Client: The target is the minor tail protein from Dolichocephalovirinae: MNPFDSLRRVLTSKALAAANAAGLAGRIEMPNSEFKKPPNKEMYASFWYKTGGSRQAELGGRRGFELTVGIYQFDILVPEKTGDGPGLRAADYLRARFNRREWMVEPDGYLKMLVSNVKTPFDGAQNGYWRIIVDGTFHYYYRDPNADDFRD

The starting binder is: PHFKNDDELLEYAKRELAGLLDRNLEKIVAVKDPVEQEEEADDEFEEYMRAAERILRKAKPDISDETVDVLVALLARVFARRLKRALQ

Backbone model:
């Protein structure tokens, strides 16, 4: 079993689906992937996440669950001098698709997304773009394939 | 209800959720388009998990948030196994 590859697949699949629905199809960068900025200085996004350390959940040693806490982030890059309305609408849509959602991670994982936040730029445009952030914390419960024969 | 341990609480929740789980799976199986079916499965899974949390907190009001989450993760496995079987 590959619990962290499974986590990656779910997070990136949900991020891609959310971006496509938000009008960012073909314009979202995924972690460690080839991506070219839109040639016409259009709005685009990037998605990334980080996992923290893992520990046994309170029931977990005997039942084989571990908990990993992590964060995810969309960066929405809005061309400067075009207003922030389109970017905030995209941010609202991405937030709605991640905020407090609960996802199954096959075969044995449960991914709980906590509150999603929208953060507007405080330092102005950088390299011709304003950056709007949608981020949040997730709790990932997964079964350690080695924990376990206590059930069988 | 009084529970000796978390195993009894889990079994109680499974019983209380059995009707809902059946209805969740019927709705998923009825959707024929694979993309729409996946979206329906996400929605039905979320309903099941929220119901599971409510049942656990009602049954044991002093339950910790992490214990709820672990029990909900175990109930999610029940959903996932039933869904996989239903889609064969």
């Amino acid at each position: 079993m590959n619990p962290f590859d499974s986590l990656r697949r779910v997070l990136t699949s949900k991020a891609l689906a959310a971006a496509n629905a938000a009008g960012l199809a073909g314009r979202i960068e995924m972690p460690n992937s080839e991506f070219k900025k839109p040639p016409n200085k259009e709005m685009y996004a990037s998605f990334w996440y980080k996992t923290g350390g893992s520990r046994q959940a309170e029931l977990g040693g005997r039942r084989g669950f571990e908990l990993t806490v992590g964060i995810y982030q969309f960066d929405i890059l809005v061309p400067e001098k075009t207003g922030d309305g389109p970017g905030l609408r995209a941010a609202d849509y991405l937030r709605a698709r991640f905020n407090r959602r609960e996802w199954m991670v096959e075969p044995d994982g449960y991914l709980k997304m906590l509150v999603s936040n929208v953060k507007t730029p405080f330092d102005g445009a950088q390299n011709g773009y304003w950056r709007i952030i949608v981020d949040g914390t997730f709790h990932y419960y997964y079964r350690d394939p080695n924990a376990d024969d206590f059930r069988d | 209800p009084h529970f000796k341990n978390d195993d009894e609480l889990l079994e109680y929740a499974k019983r209380e959720l059995a009707g809902l789980l059946d209805r969740n799976l019927e709705k998923i199986v009825a959707v024929k388009d694979p993309v729409e079916q996946e979206e329906e499965a996400d929605d039905e899974f979320e309903e099941y998990m929220r119901a599971a949390e409510r049942i656990l907190r009602k049954a044991k009001p002093d339950i910790s948030d992490e214990t709820v989450d672990v029990l909900v993760a175990l109930l999610a496995r029940v959903f996932a196994r039933r869904l996989k079987r239903a889609l064969q």

Consultant: All structures and binding effects here are predictions, not measurements, and may be mistaken.

Client: The first variant changes binder Arg50 to Glu and Arg81 to Glu. Arg50 hydrogen-bonds to the backbone of target Arg100, while Arg81 has no steady partner. Is the pair neutral for binding?

Consultant: No, it is predicted to be detrimental, so the start remains the working design. The variant cannot be placed reliably on the target. Added negative charge near acidic target residues may be responsible.

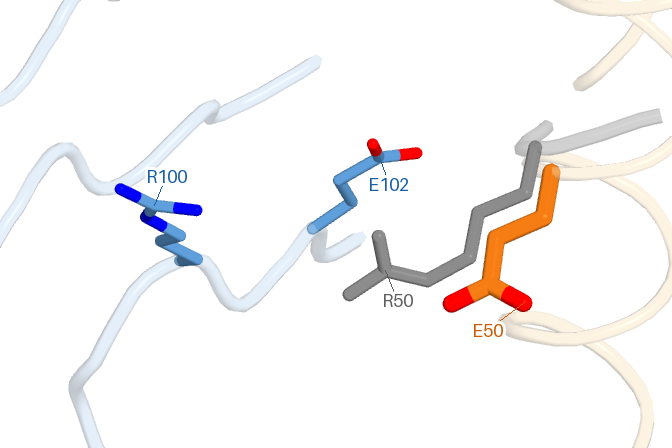
Binder Arg50 to Glu near target Arg100 and Glu102, with the old side chain gray, the new one orange and target residues blue. Dashes in these pictures mark polar contacts in a single prediction; the description keeps to bonds found in a majority of the models.

Client: Binder Glu46 forms a salt bridge with target Arg101, and Ala73 rests against target Phe65 and Tyr110. Does Glu46 to Asp with Ala73 to Val strengthen binding?

Consultant: No, predicted binding weakens greatly, and no dependable bound arrangement emerges. Shorter Asp may lose reach and branched Val may crowd the aromatic rings, but their effects are not separated here.

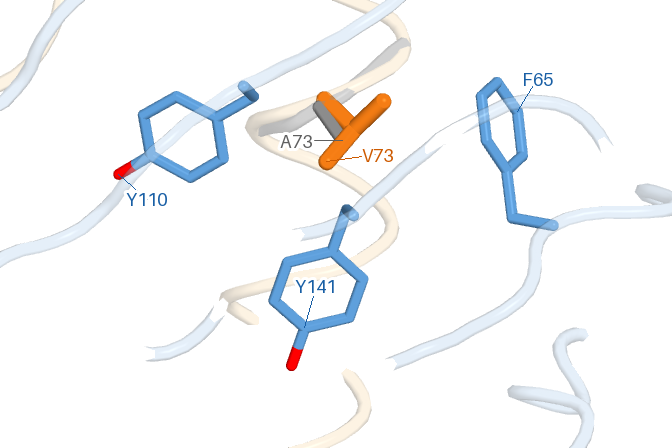
Binder Ala73 to Val beside target Phe65, Tyr110 and Tyr141.

Client: Binder Ala80 touches target Met104. Could you say whether Ala80 to Leu is favourable?

Consultant: It is modelled as unfavourable. Leu keeps Met104 and reaches target Glu106, while binder Asp69 stops packing against target Lys112. The extra bulk may disturb how the helix sits.

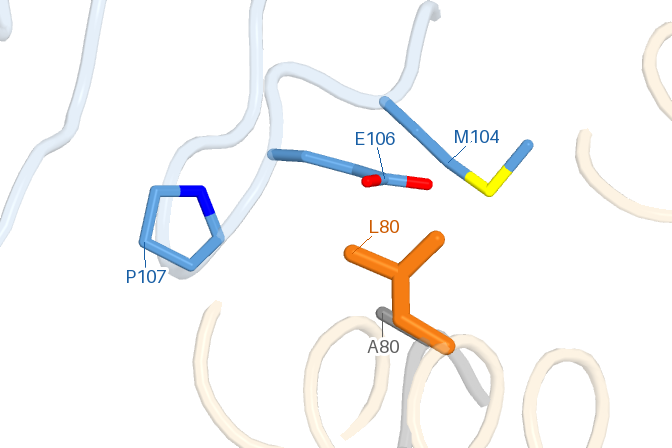
Binder Ala80 to Leu with target Met104 and Glu106.

Client: Binder Val70 lies against target Leu59 and Tyr141. Is Val70 to Tyr a neutral mutation?

Consultant: Yes, about neutral in the predictions, so Val stays. Tyr contacts target Glu58 and Leu59. New packing elsewhere may offset losses that include binder Glu66's salt bridge to target Arg55.

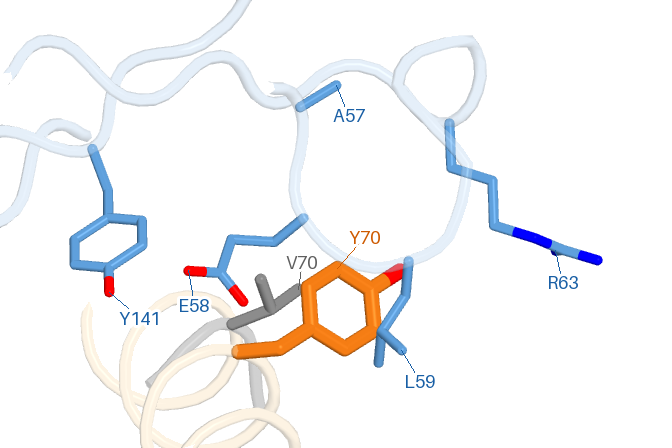
Binder Val70 to Tyr near target Glu58, Leu59 and Tyr141.

Client: Does binder Ala73 to Leu, at the contact with target Phe65 and Tyr110, give stronger binding than the working design?

Consultant: No, computed binding weakens. Leu keeps both partners and adds target Gly109 and Tyr141, but touching more need not mean fitting better. Together with the Val variant, this suggests a space suited to a small side chain.

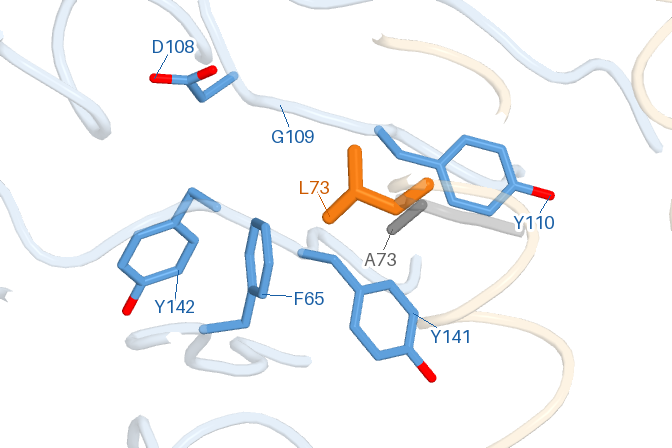
Binder Ala73 to Leu among target Phe65, Gly109, Tyr110 and Tyr141.

Client: Binder Met49 touches target Tyr110, while Asp69 makes a salt bridge to target Lys112 and a hydrogen bond to target Tyr141. Is Met49 to Lys with Asp69 to Trp favourable?

Consultant: No, the prediction is strongly unfavourable, with no trustworthy placement of the binder. Trp cannot replace Asp's salt bridge, and Lys brings charge to a nonpolar contact. Either could be costly.

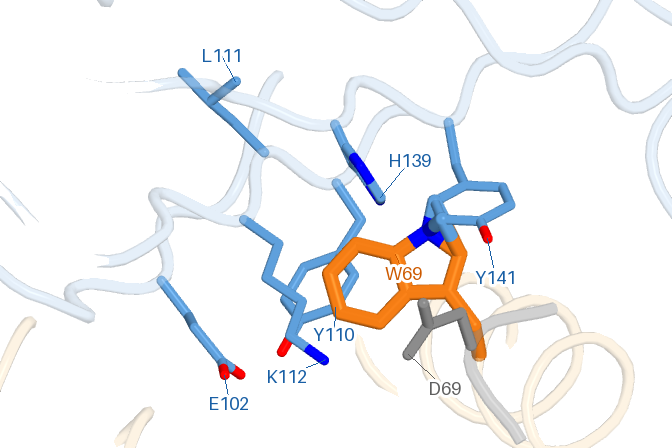
Binder Asp69 to Trp near target Lys112 and Tyr141.

Client: Binder Leu74 contacts target Arg63 and Phe65. Binder Arg77 pairs with target Asp108 but lies near target Arg143. Is Leu74 to Asn with Arg77 to Ile neutral?

Consultant: No, it is predicted to be beneficial, and both mutations enter the working design. Both new residues touch Phe65, and Ile also meets Asp108. Relieving repulsion from Arg143 while covering an aromatic ring may outweigh the lost salt bridge, though neither mutation can take sole credit.

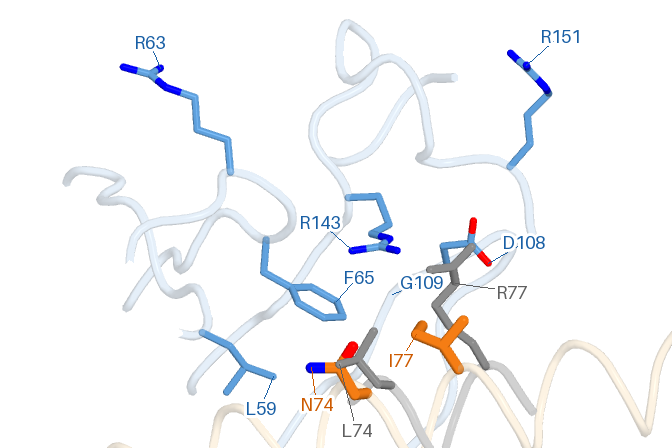
Binder Leu74 to Asn and Arg77 to Ile with target Phe65, Asp108 and Arg143.

Client: Binder Asn74 now touches target Phe65. Does Asn74 to Ile strengthen binding?

Consultant: No, binding is expected to weaken, so Asn stays. Ile contacts target Phe65 and Phe150, which looks chemically reasonable, so the contacts do not explain the loss.

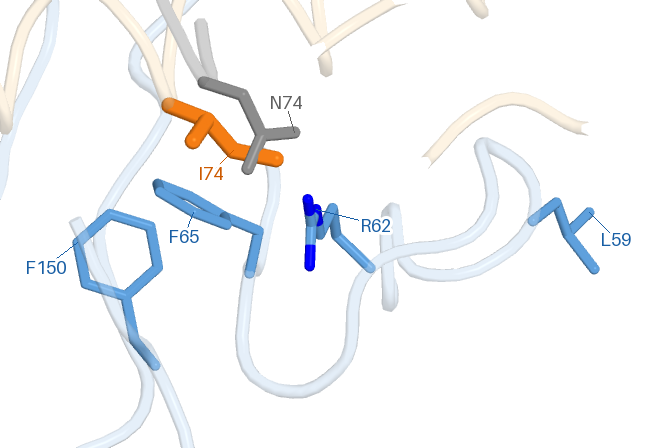
Binder Asn74 to Ile beside target Phe65 and Phe150.

Client: In this working design, binder Val70 meets target Ala57, Glu58 and Leu59. Is Val70 to Phe favourable?

Consultant: It is predicted to be neither helpful nor harmful, and is not kept. Phe trades Glu58 for target Tyr141, while binder Ala73 loses target Tyr110. As with Tyr, a ring seems tolerated without adding anything.

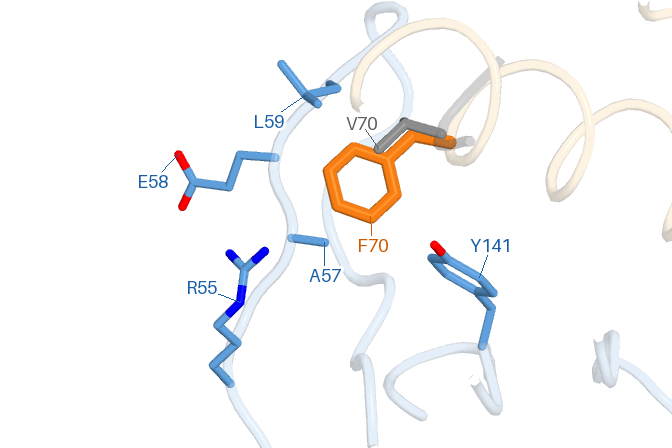
Binder Val70 to Phe near target Ala57, Leu59 and Tyr141.

Client: Is binder Glu46 to Asp neutral by itself, at the salt bridge with target Arg101?

Consultant: No, it is computed to be detrimental. Asp only grazes target Arg101 and Glu102. The charge is unchanged, so the likely problem is a side chain one carbon shorter.

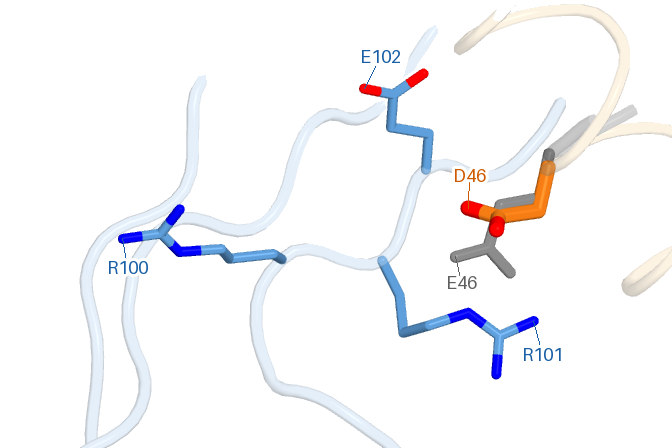
Binder Glu46 to Asp with target Arg101 and Glu102.

Client: Binder Ile77 lies against target Phe65 and Asp108, and Ala80 against target Met104. Does Ile77 to Glu with Ala80 to Phe improve binding?

Consultant: No, predicted binding falls sharply. Glu forms a salt bridge with target Arg143, but leaves Phe65 and sits near the negative Asp108. Phe reaches beyond Met104 to target Glu106 and Pro107. Both repulsion and excess bulk could contribute.

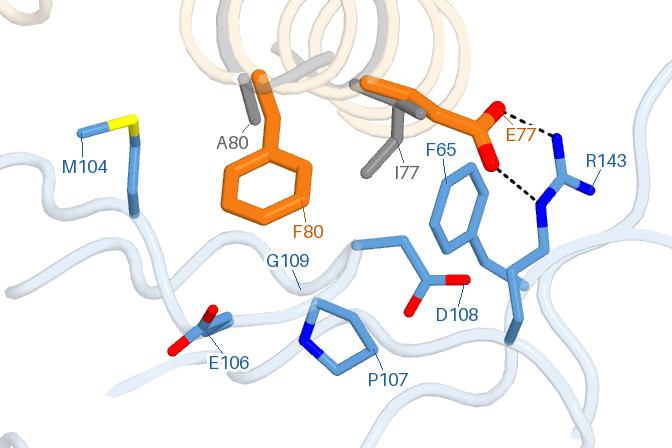
Binder Ile77 to Glu and Ala80 to Phe near target Phe65, Met104, Asp108 and Arg143.

Client: Binder Phe45 contacts target Glu102, Trp103, Met104 and Tyr110. Binder Arg81 now forms salt bridges with target Asp108 and Asp152. Is Phe45 to Leu with Arg81 to Asn favourable?

Consultant: No, it is modelled as very unfavourable. Leu retains only Met104, Asn has no lasting contact, and the binder shifts on the target. Losing the ring's broad packing, the salt bridges or both probably explains it.

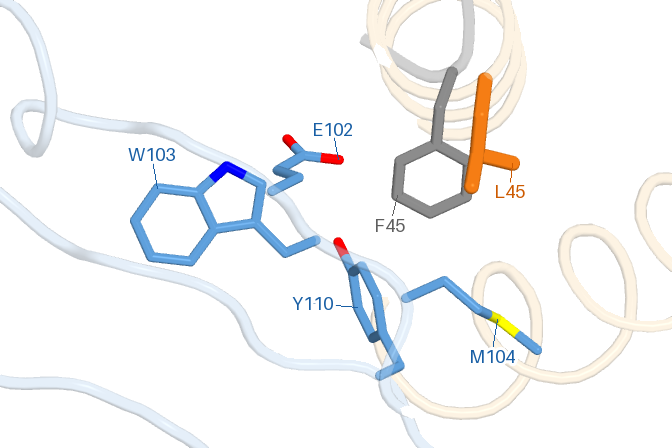
Binder Phe45 to Leu beside target Glu102, Trp103, Met104 and Tyr110.

Client: Binder Val72 rests on target Tyr110. Is Val72 to Lys neutral?

Consultant: No, it brings a large predicted benefit and joins the working design. Lys still lies against Tyr110, and adds a hydrogen bond to it and a salt bridge to target Glu102. Its carbon chain apparently preserves the packing while its charged tip finds polar partners.

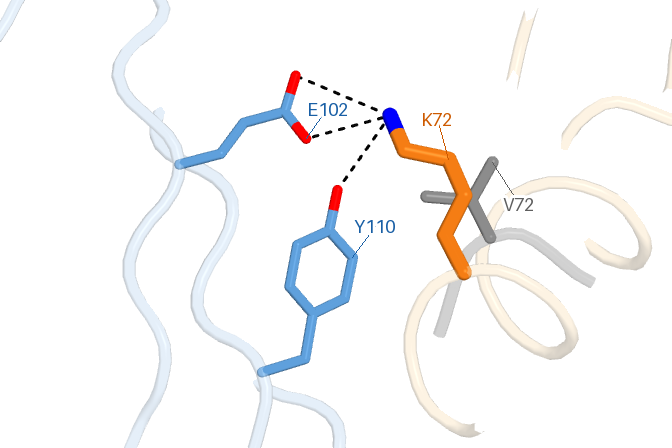
Binder Val72 to Lys with target Glu102 and Tyr110.

Client: Binder Leu83 only brushes target Met104. Does Leu83 to Glu give stronger binding?

Consultant: No, computed binding roughly matches the working design, so Leu stays. Glu sits near the like-charged target Glu106, perhaps too far out at the edge to matter much.

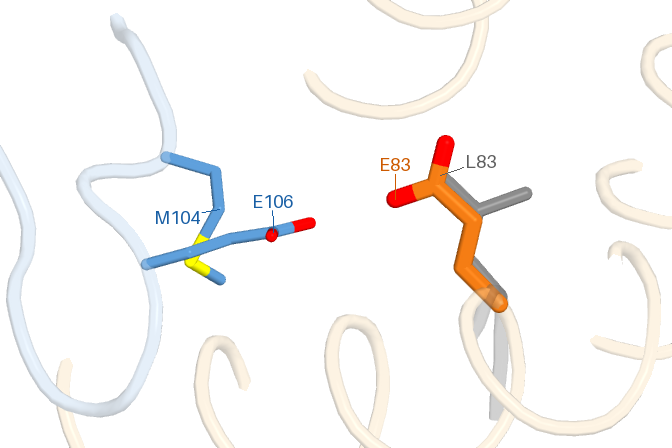
Binder Leu83 to Glu near target Met104 and Glu106.

Client: Binder Asn74 now touches target Phe65 and Phe150, and Ala76 touches target Tyr110. Is Asn74 to Val with Ala76 to Asn favourable?

Consultant: The pair is predicted to be neutral and is not kept. Those contacts persist, and Asn76 hydrogen-bonds to the backbone of target Asp108 and Gly109. Binder Asp69 loses its hydrogen bond to target Tyr141, so gains and losses may cancel.

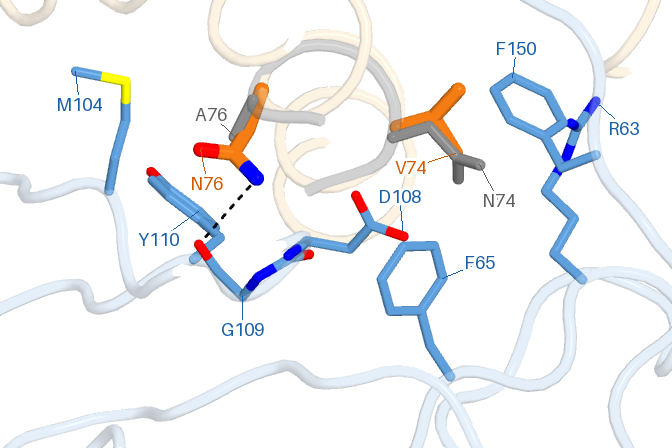
Binder Asn74 to Val and Ala76 to Asn among target Phe65, Asp108, Gly109, Tyr110 and Phe150.

Client: Binder Glu66 pairs with target Arg55 and hydrogen-bonds to the backbone of target Glu58. Is Glu66 to Trp neutral?

Consultant: Yes, about neutral as modelled, and Glu stays. Trp spreads over target Arg55, Ala57, Leu59 and Leu67, plausibly replacing polar bonds with packing of similar value.

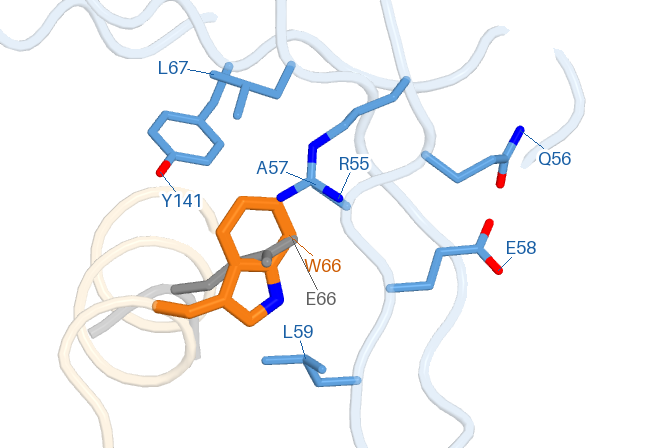
Binder Glu66 to Trp with target Arg55, Ala57, Leu59 and Leu67.

Client: Binder Asp6 makes only glancing contact with target Leu59. Does Asp6 to Ser strengthen binding?

Consultant: No, expected binding is much the same, so Asp stays. Ser settles against Leu59, but this small contact seems to count for little.

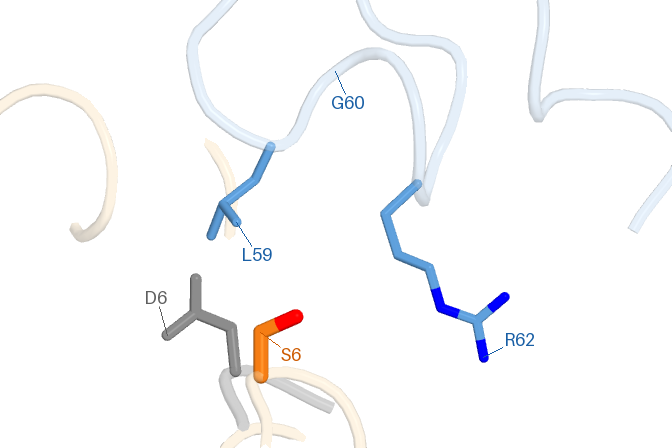
Binder Asp6 to Ser near target Leu59 and Gly60.

Client: Binder Glu46 has its salt bridge to target Arg101 and now a hydrogen bond to the backbone of target Glu102. Is Glu46 to Leu favourable?

Consultant: Yes, it is predicted to be favourable, and it is kept. Leu lies against both residues, while binder Asp43 takes over the salt bridge to Arg101 and binder Asp7 pairs with target Arg151. Given the loss with Asp46, reach and packing seem to matter more here than charge.

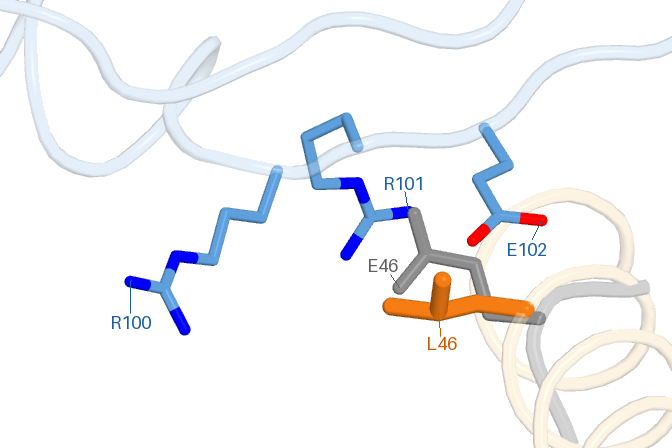
Binder Glu46 to Leu beside target Arg101 and Glu102.

Client: Which design comes out best overall?

Consultant: The one carrying Glu46 to Leu, Val72 to Lys, Leu74 to Asn and Arg77 to Ile. It is predicted to bind far better than the start, with a confidently modelled interface. Its sequence is: PHFKNDDELLEYAKRELAGLLDRNLEKIVAVKDPVEQEEEADDEFLEYMRAAERILRKAKPDISDETVDVLKANLAIVFARRLKRALQ

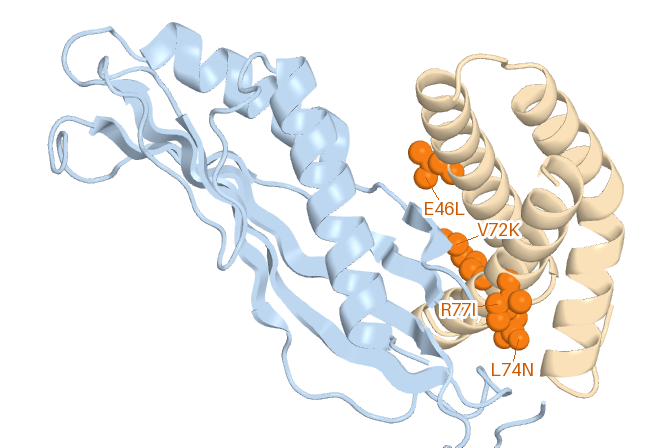
The whole final complex, with the target pale blue, the binder pale orange and side chains that differ from the start as orange spheres.

Client: What does this target want from a binder?

Consultant: The predictions favour the binder's second and third helices covering target Phe65, Met104, Tyr110 and Tyr141. On the binder, that means aromatic Phe45, nonpolar Met49 and Ile77, and small Ala73 and Ala80, although the evidence for the first three comes from paired mutations. Position 74 does better with Asn than Ile, and position 46 with Leu reaching target Arg101 and Glu102.

Around that packing, they favour matched charges: above all binder Lys72 with target Glu102, and probably binder Asp69 with target Lys112. Binder positions 6, 66, 70 and 83 tolerate the mutations tried without gaining from them.

The predictions argue against enlarging binder Ala73 or Ala80, or shortening position 46 to Asp. Less certainly, because these mutations come in pairs, they argue against acidic residues at 50, 77 and 81, and against giving up the ring at 45 or the salt bridge at 69.